A nanobody against a Cytophagales nucleotidyl transferase domain protein

The target was a polymerase nucleotidyl transferase domain-containing protein from Cytophagales.

Target sequence: MEATINPAIEPIVREFKTALQAMYGDRLREVILYGSYARGDYDDESDIDLMVVLSDEKVNTIGEVWKMGDLTTGLLFDYGKVISVLPVAASRFTTSYMPVYQNARREGIML

Starting nanobody, numbered sequentially rather than by an antibody scheme: EVQLVESGGGVVQPGGSLRLSCAASGFTFSVGTSYWYRQAAGIERELIASIQPDGSTRYVDSVKGRFTISRDNSENTMYLQMNSLRAEDTGLYYCARFGFESGGPLSAKLYWGQGTLVTVSS

All structures and effects of mutations were computed predictions, not measurements.

Trial 1. The binder with P to D at position 105 and A to F at position 108, both in CDR3, was a stronger predicted hit than the starting design. P105 had rested against the target's M98 and V100, whereas D105 found no stable partner. F108 kept alanine's contact with target V65 but lost a backbone hydrogen bond to S84. The larger ring may have covered the valine better, although neither mutation was tested alone. The pair became the working design.

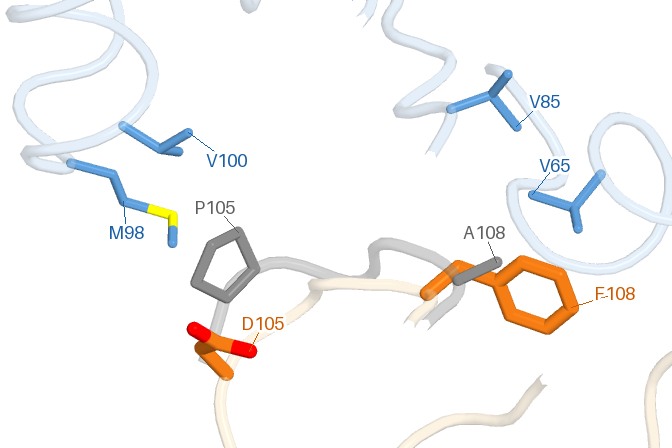
A to F at position 108 and P to D at position 105 beside target V65, V85, M98 and V100, with old side chains gray, new ones orange and target residues blue. These views use one predicted model apiece and draw its polar contacts as dashes; only those that persist from model to model count as bonds in the text.

Trial 2. The mutations examined next were P to E at position 53 and R to G at position 58, in CDR2: predicted binding worsened greatly. P53 had lain against target W66, while R58 had touched F77 and held D70 through a salt bridge and a hydrogen bond to its backbone. The variant could not be placed reliably. Removing a positive charge and adding a negative one near an aspartate may have contributed.

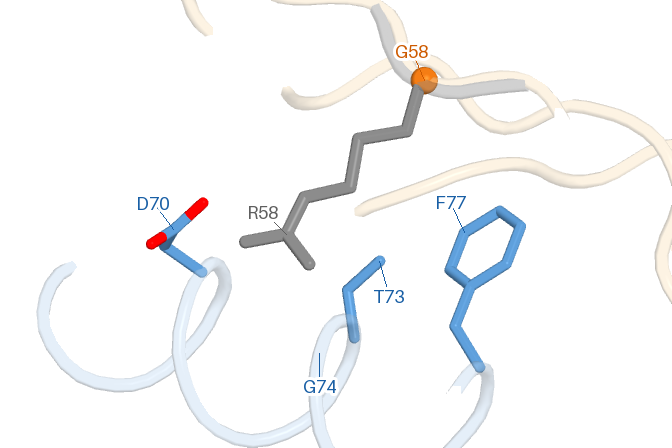
R to G at position 58, laid onto the earlier pose, with target D70, T73, G74 and F77.

Trial 3. For this binder, S to F at position 50 in CDR2 severely hindered predicted binding. The serine had sat against target F77, and no dependable binding arrangement emerged with phenylalanine. Two aromatic rings can pair well, but here there was probably no room for a second.

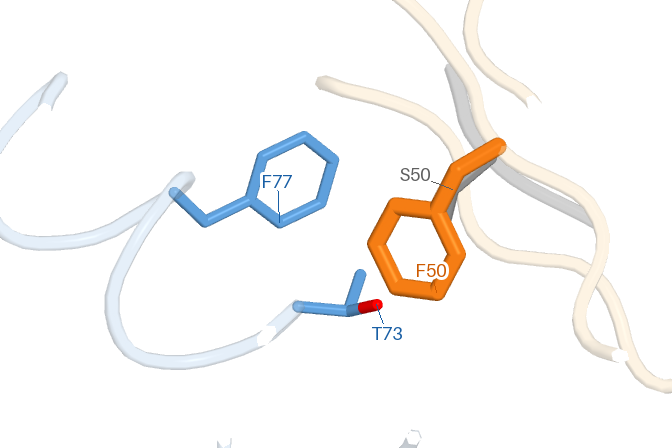
S to F at position 50, with target T73 and F77.

Trial 4. When the binder carried K to R at position 109 in CDR3, its predicted affinity rose. Both side chains only grazed target S84, so the contacts did not explain the gain. Arginine spreads the same charge over a broader group with more hydrogen bond donors, which may have mattered. R109 joined the working design.

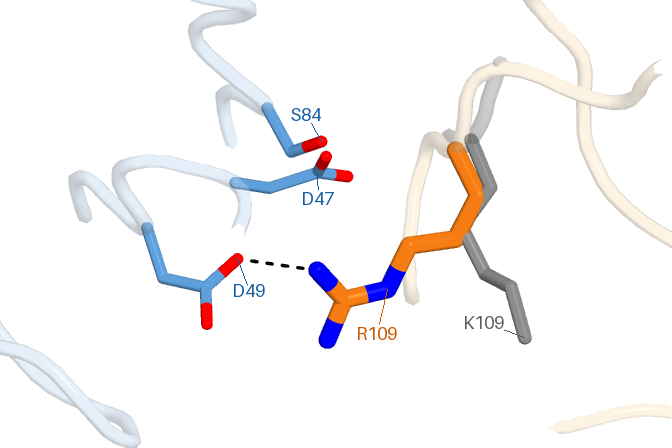
K to R at position 109, with target D47, D49 and S84.

Trial 5. Introducing Q to R at position 52 in CDR2 brought a decline in predicted binding. Glutamine's hydrogen bond to target D70 became a salt bridge, but the binder's R58 lost its own bridge to that aspartate, suggesting that the arginines competed. A new backbone hydrogen bond between binder F108 and target V85 did not compensate.

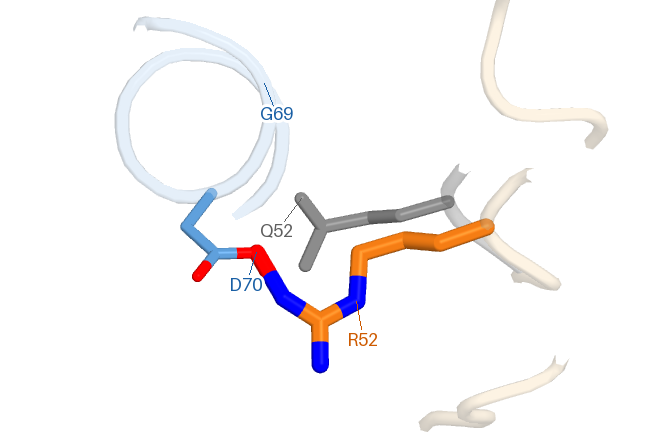
Q to R at position 52, with target G69 and D70.

Trial 6. The verdict on R to A at position 109 was much poorer predicted binding. Arginine had merely brushed target S84, and alanine made no lasting contact. So small a change did not account for the loss, though it hinted that side chain length or positive charge counted here.

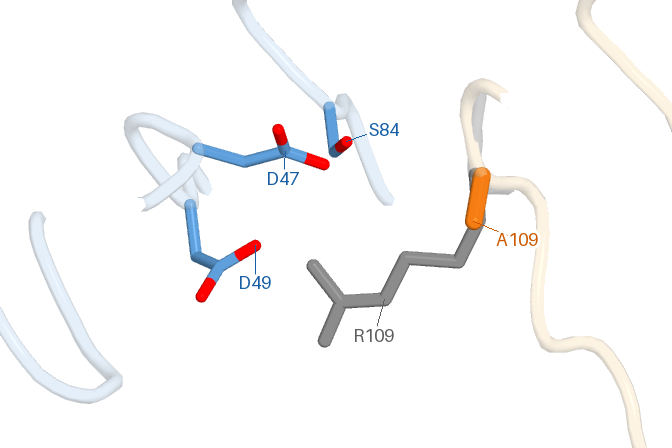
R to A at position 109, with target D47, D49 and S84.

Trial 7. The binder with F to P at position 108 was a weaker predicted hit than the working design. Proline still met target V65, and binder S107 gained a hydrogen bond to target Y34. The cost may have come from proline's smaller nonpolar surface or its constraint on the CDR3 backbone.

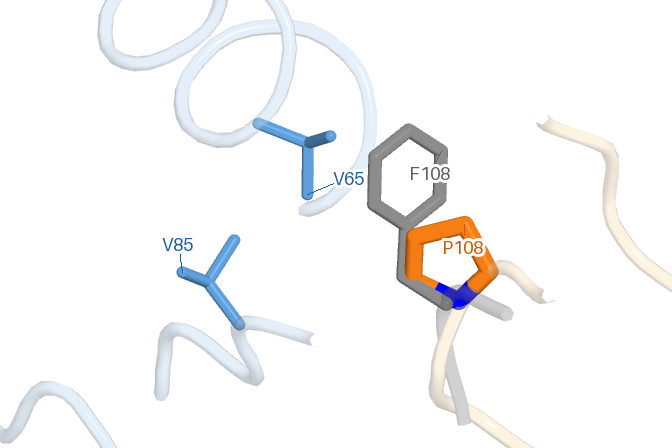
F to P at position 108, with target V65 and V85.

Trial 8. This trial concerned P to R at position 53 and R to K at position 109: modelled binding worsened sharply. Position 53 stayed against target W66 and position 109 still skimmed S84, but binder R58 lost its salt bridge to target D70. Because lysine reversed the gain of trial 4, the loss could not be assigned to R53 alone.

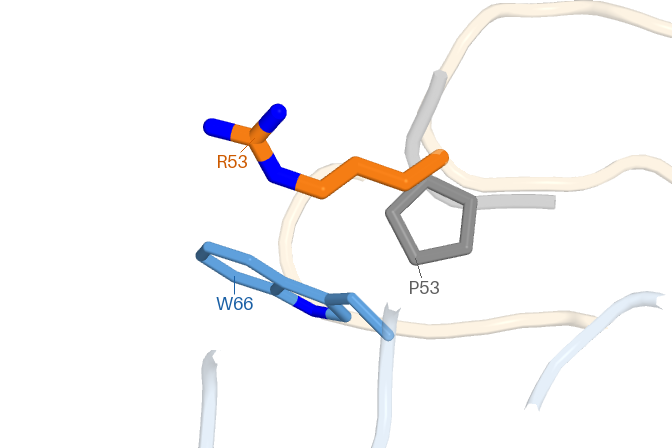
P to R at position 53, with target W66.

Trial 9. For this binder, F to Y at position 29 in CDR1 with S to T at position 50 greatly hindered predicted binding. F29 had contacted target I62 and S50 target F77, and the variant had no trustworthy placement. A hydroxyl beside isoleucine or an extra methyl in a tight space could each have been responsible.

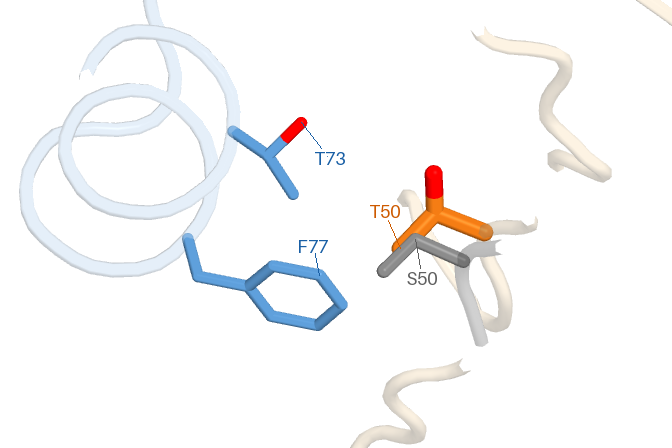
S to T at position 50, with target T73 and F77.

Trial 10. With D to Y at position 54 in CDR2, the binder's computed affinity rose. Aspartate had scarcely reached target W66, whereas tyrosine lay against it and hydrogen bonded to D70. The binder's R58 moved its salt bridge from target D70 to D78. Tyrosine plausibly suited this helix by offering a ring to the tryptophan and a donor, in place of a like charge, to the aspartate. Y54 was carried forward.

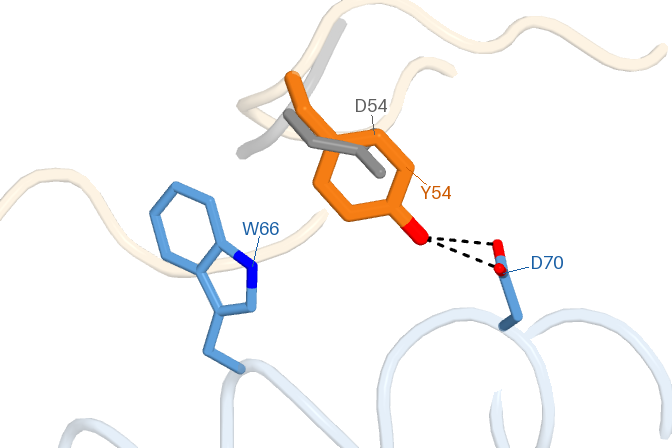
D to Y at position 54, with target W66 and D70.

Trial 11. Introducing Q to R at position 52 into this new working design produced a steep decline in predicted binding. Glutamine had hydrogen bonded to target D70, T73 and the backbone of G69. Arginine instead formed a salt bridge with D70 and bonded to the backbone of W66. Meanwhile binder P53 left W66 and binder Y54 lost its bond to D70, so the longer side chain apparently disturbed its neighbours.

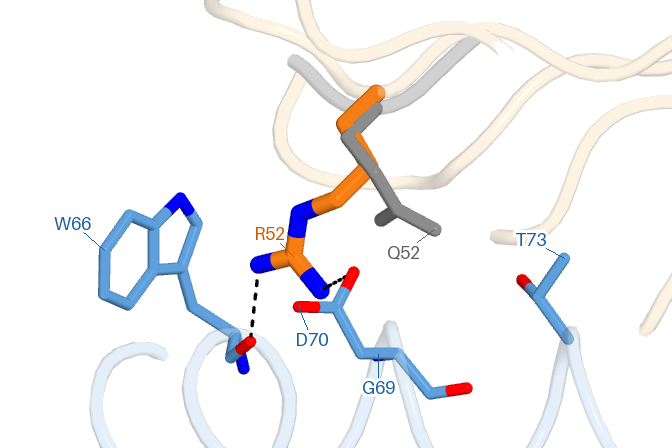
Q to R at position 52, with target W66, G69, D70 and T73.

Trial 12. The net result of L to G at position 106 in CDR3 was improved predicted binding. Leucine had only grazed target L86, and glycine lay just within reach of L86, M98 and V100. Elsewhere, binder F98 gained contact with target S84, and binder F100 with target L86. In CDR1, F29 and V31 left target I62, and V31 exchanged packing against W66 for a backbone hydrogen bond. Glycine may have let CDR3 settle closer to the target's strand, and it was kept.

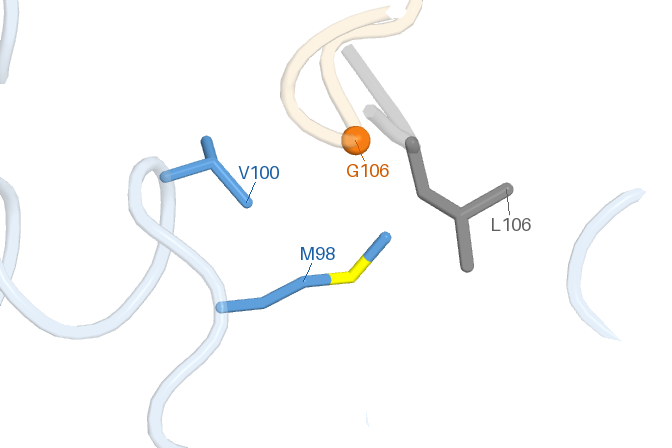
L to G at position 106, with the old binder laid onto the new pose beside target M98 and V100.

Trial 13. The binder with D to N at position 105 was a weaker predicted hit than the working design. By now D105 rested against target P99 and shared a backbone hydrogen bond with V100. Asparagine only brushed M98, and binder F100 lost target L86. Since either residue can make that backbone bond, the charge may have helped to position the loop.

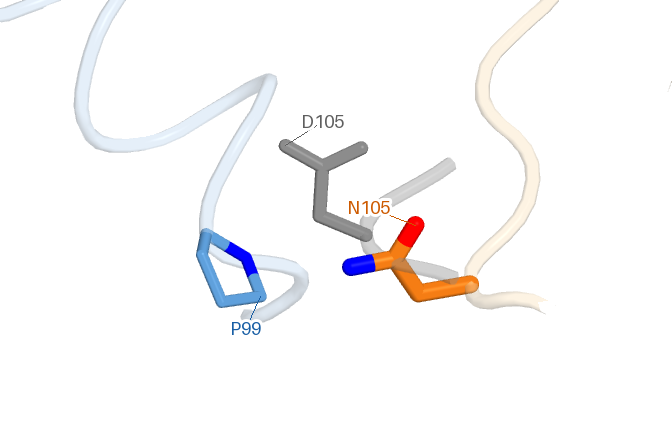
D to N at position 105, with target P99.

Trial 14. Examined again, now alongside G106, was Q to R at position 52: predicted binding worsened greatly. Hydrogen bonds to target T73 and the G69 backbone gave way to a salt bridge with D70. The binder shifted, its V31 and Y54 lost their hydrogen bonds, and its F98 left target S84. The ion pair seemed a poor substitute for glutamine's fit.

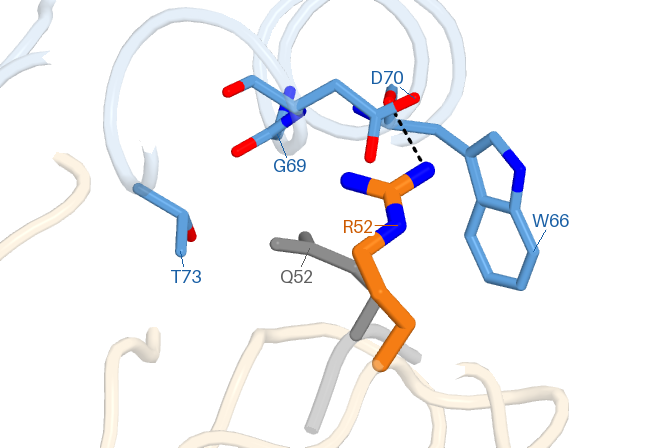
Q to R at position 52, with target W66, G69, D70 and T73.

Trial 15. For this binder, R to W at position 58 badly hindered predicted binding. Arginine's remaining contact had been with target F77, and the tryptophan variant yielded no reliable complex. A flexible, charged chain may have fitted beside that ring where a rigid indole could not.

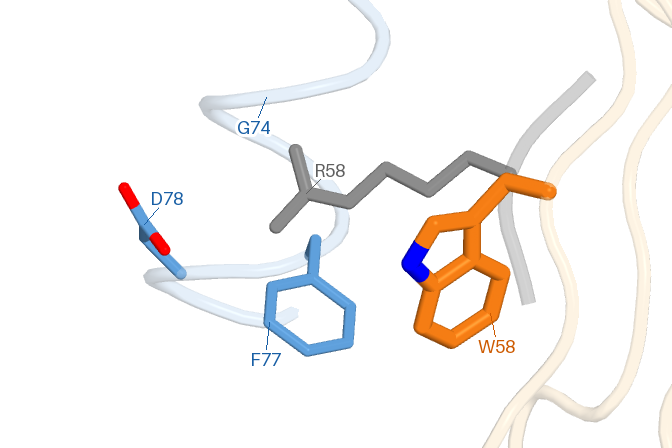
R to W at position 58, with target G74, F77 and D78.

Trial 16. When the binder carried T to Y at position 33 in CDR1, its expected affinity fell. Threonine had lightly touched target G69 and T73. Tyrosine pressed against W66 and G69 and bonded to the W66 backbone, while binder F29, V31 and D105 also gained contacts. However, binder Q52 lost its hold on G69 and T73, suggesting that the ring displaced something more valuable than it added.

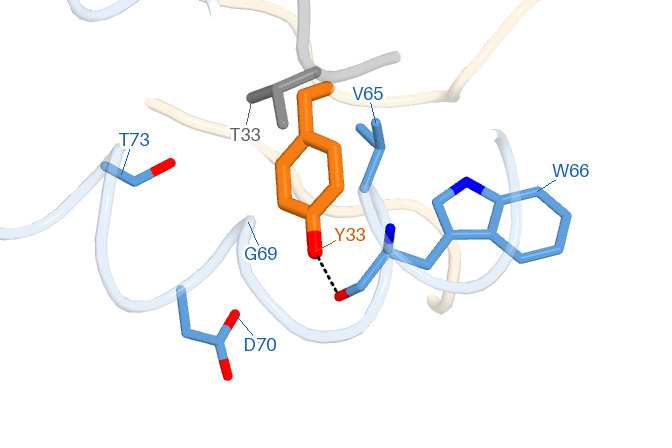
T to Y at position 33, with target V65, W66, G69, D70 and T73.

Trial 17. Introducing S to R at position 50 gave a large decline in predicted binding. Serine had fitted against target F77, but with arginine the binder's placement became uncertain. As with phenylalanine and possibly threonine, crowding was the simplest inference.

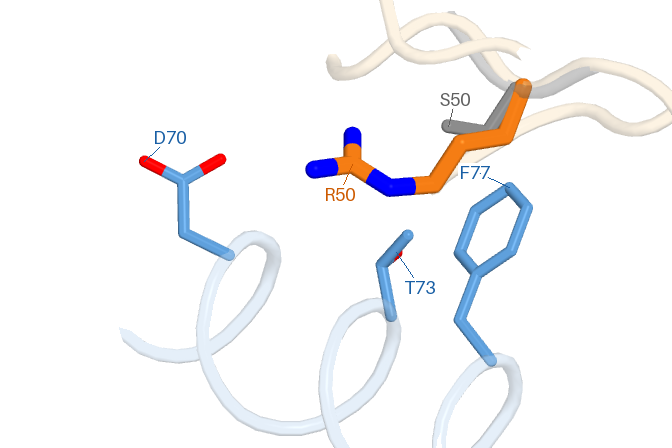
S to R at position 50, laid onto the earlier pose, with target D70, T73 and F77.

Trial 18. On balance, F to W at position 100 in CDR3 left predicted binding about the same. Tryptophan kept phenylalanine's contacts with target T61 and L86 and added I62, which binder F29 also regained. The site appeared to accept either ring, and the working design retained F100.

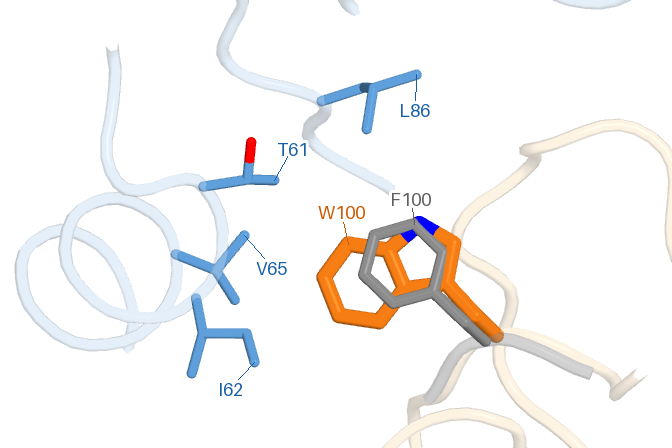
F to W at position 100, with target T61, I62, V65 and L86.

The best design came from trial 12 and carried Y54, D105, G106, F108 and R109. Its predicted binding was far better than the starting nanobody's, and its interface was modelled with confidence.

Final sequence: EVQLVESGGGVVQPGGSLRLSCAASGFTFSVGTSYWYRQAAGIERELIASIQPYGSTRYVDSVKGRFTISRDNSENTMYLQMNSLRAEDTGLYYCARFGFESGGDGSFRLYWGQGTLVTVSS

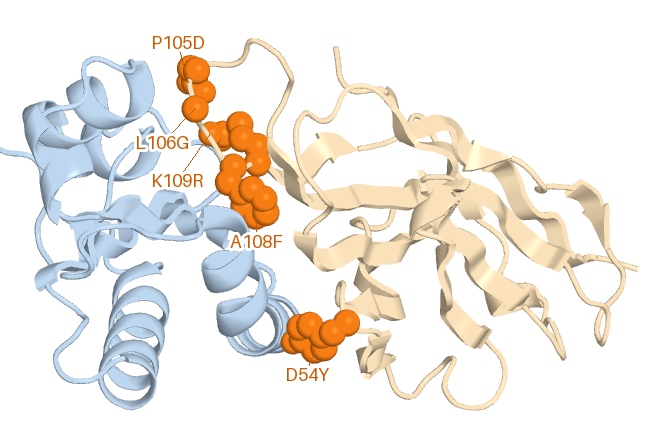
The final complex, with the target pale blue, the binder pale orange and side chains that differ from the start as orange spheres.

On the target's helical surface from W66 to F77, the predictions favored a close polar fit bordered by nonpolar packing. The binder's neutral Q52 bonded to target G69 and T73, and its Y54 served both W66 and D70. A small S50 and a flexible R58 met target F77. The binder's Y35, L47 and V60, never varied, added packing around target L76 and F77.

In CDR3, the predictions favored aromatic residues at positions 100 and 108, facing target L86 and V65 respectively, with aspartate at 105, glycine at 106 and arginine at 109. They disfavored larger residues at 50, arginine at 52, tryptophan at 58, proline at 108 and tyrosine at 33. New contacts did not improve predicted binding when they cost Q52 its hydrogen bonds.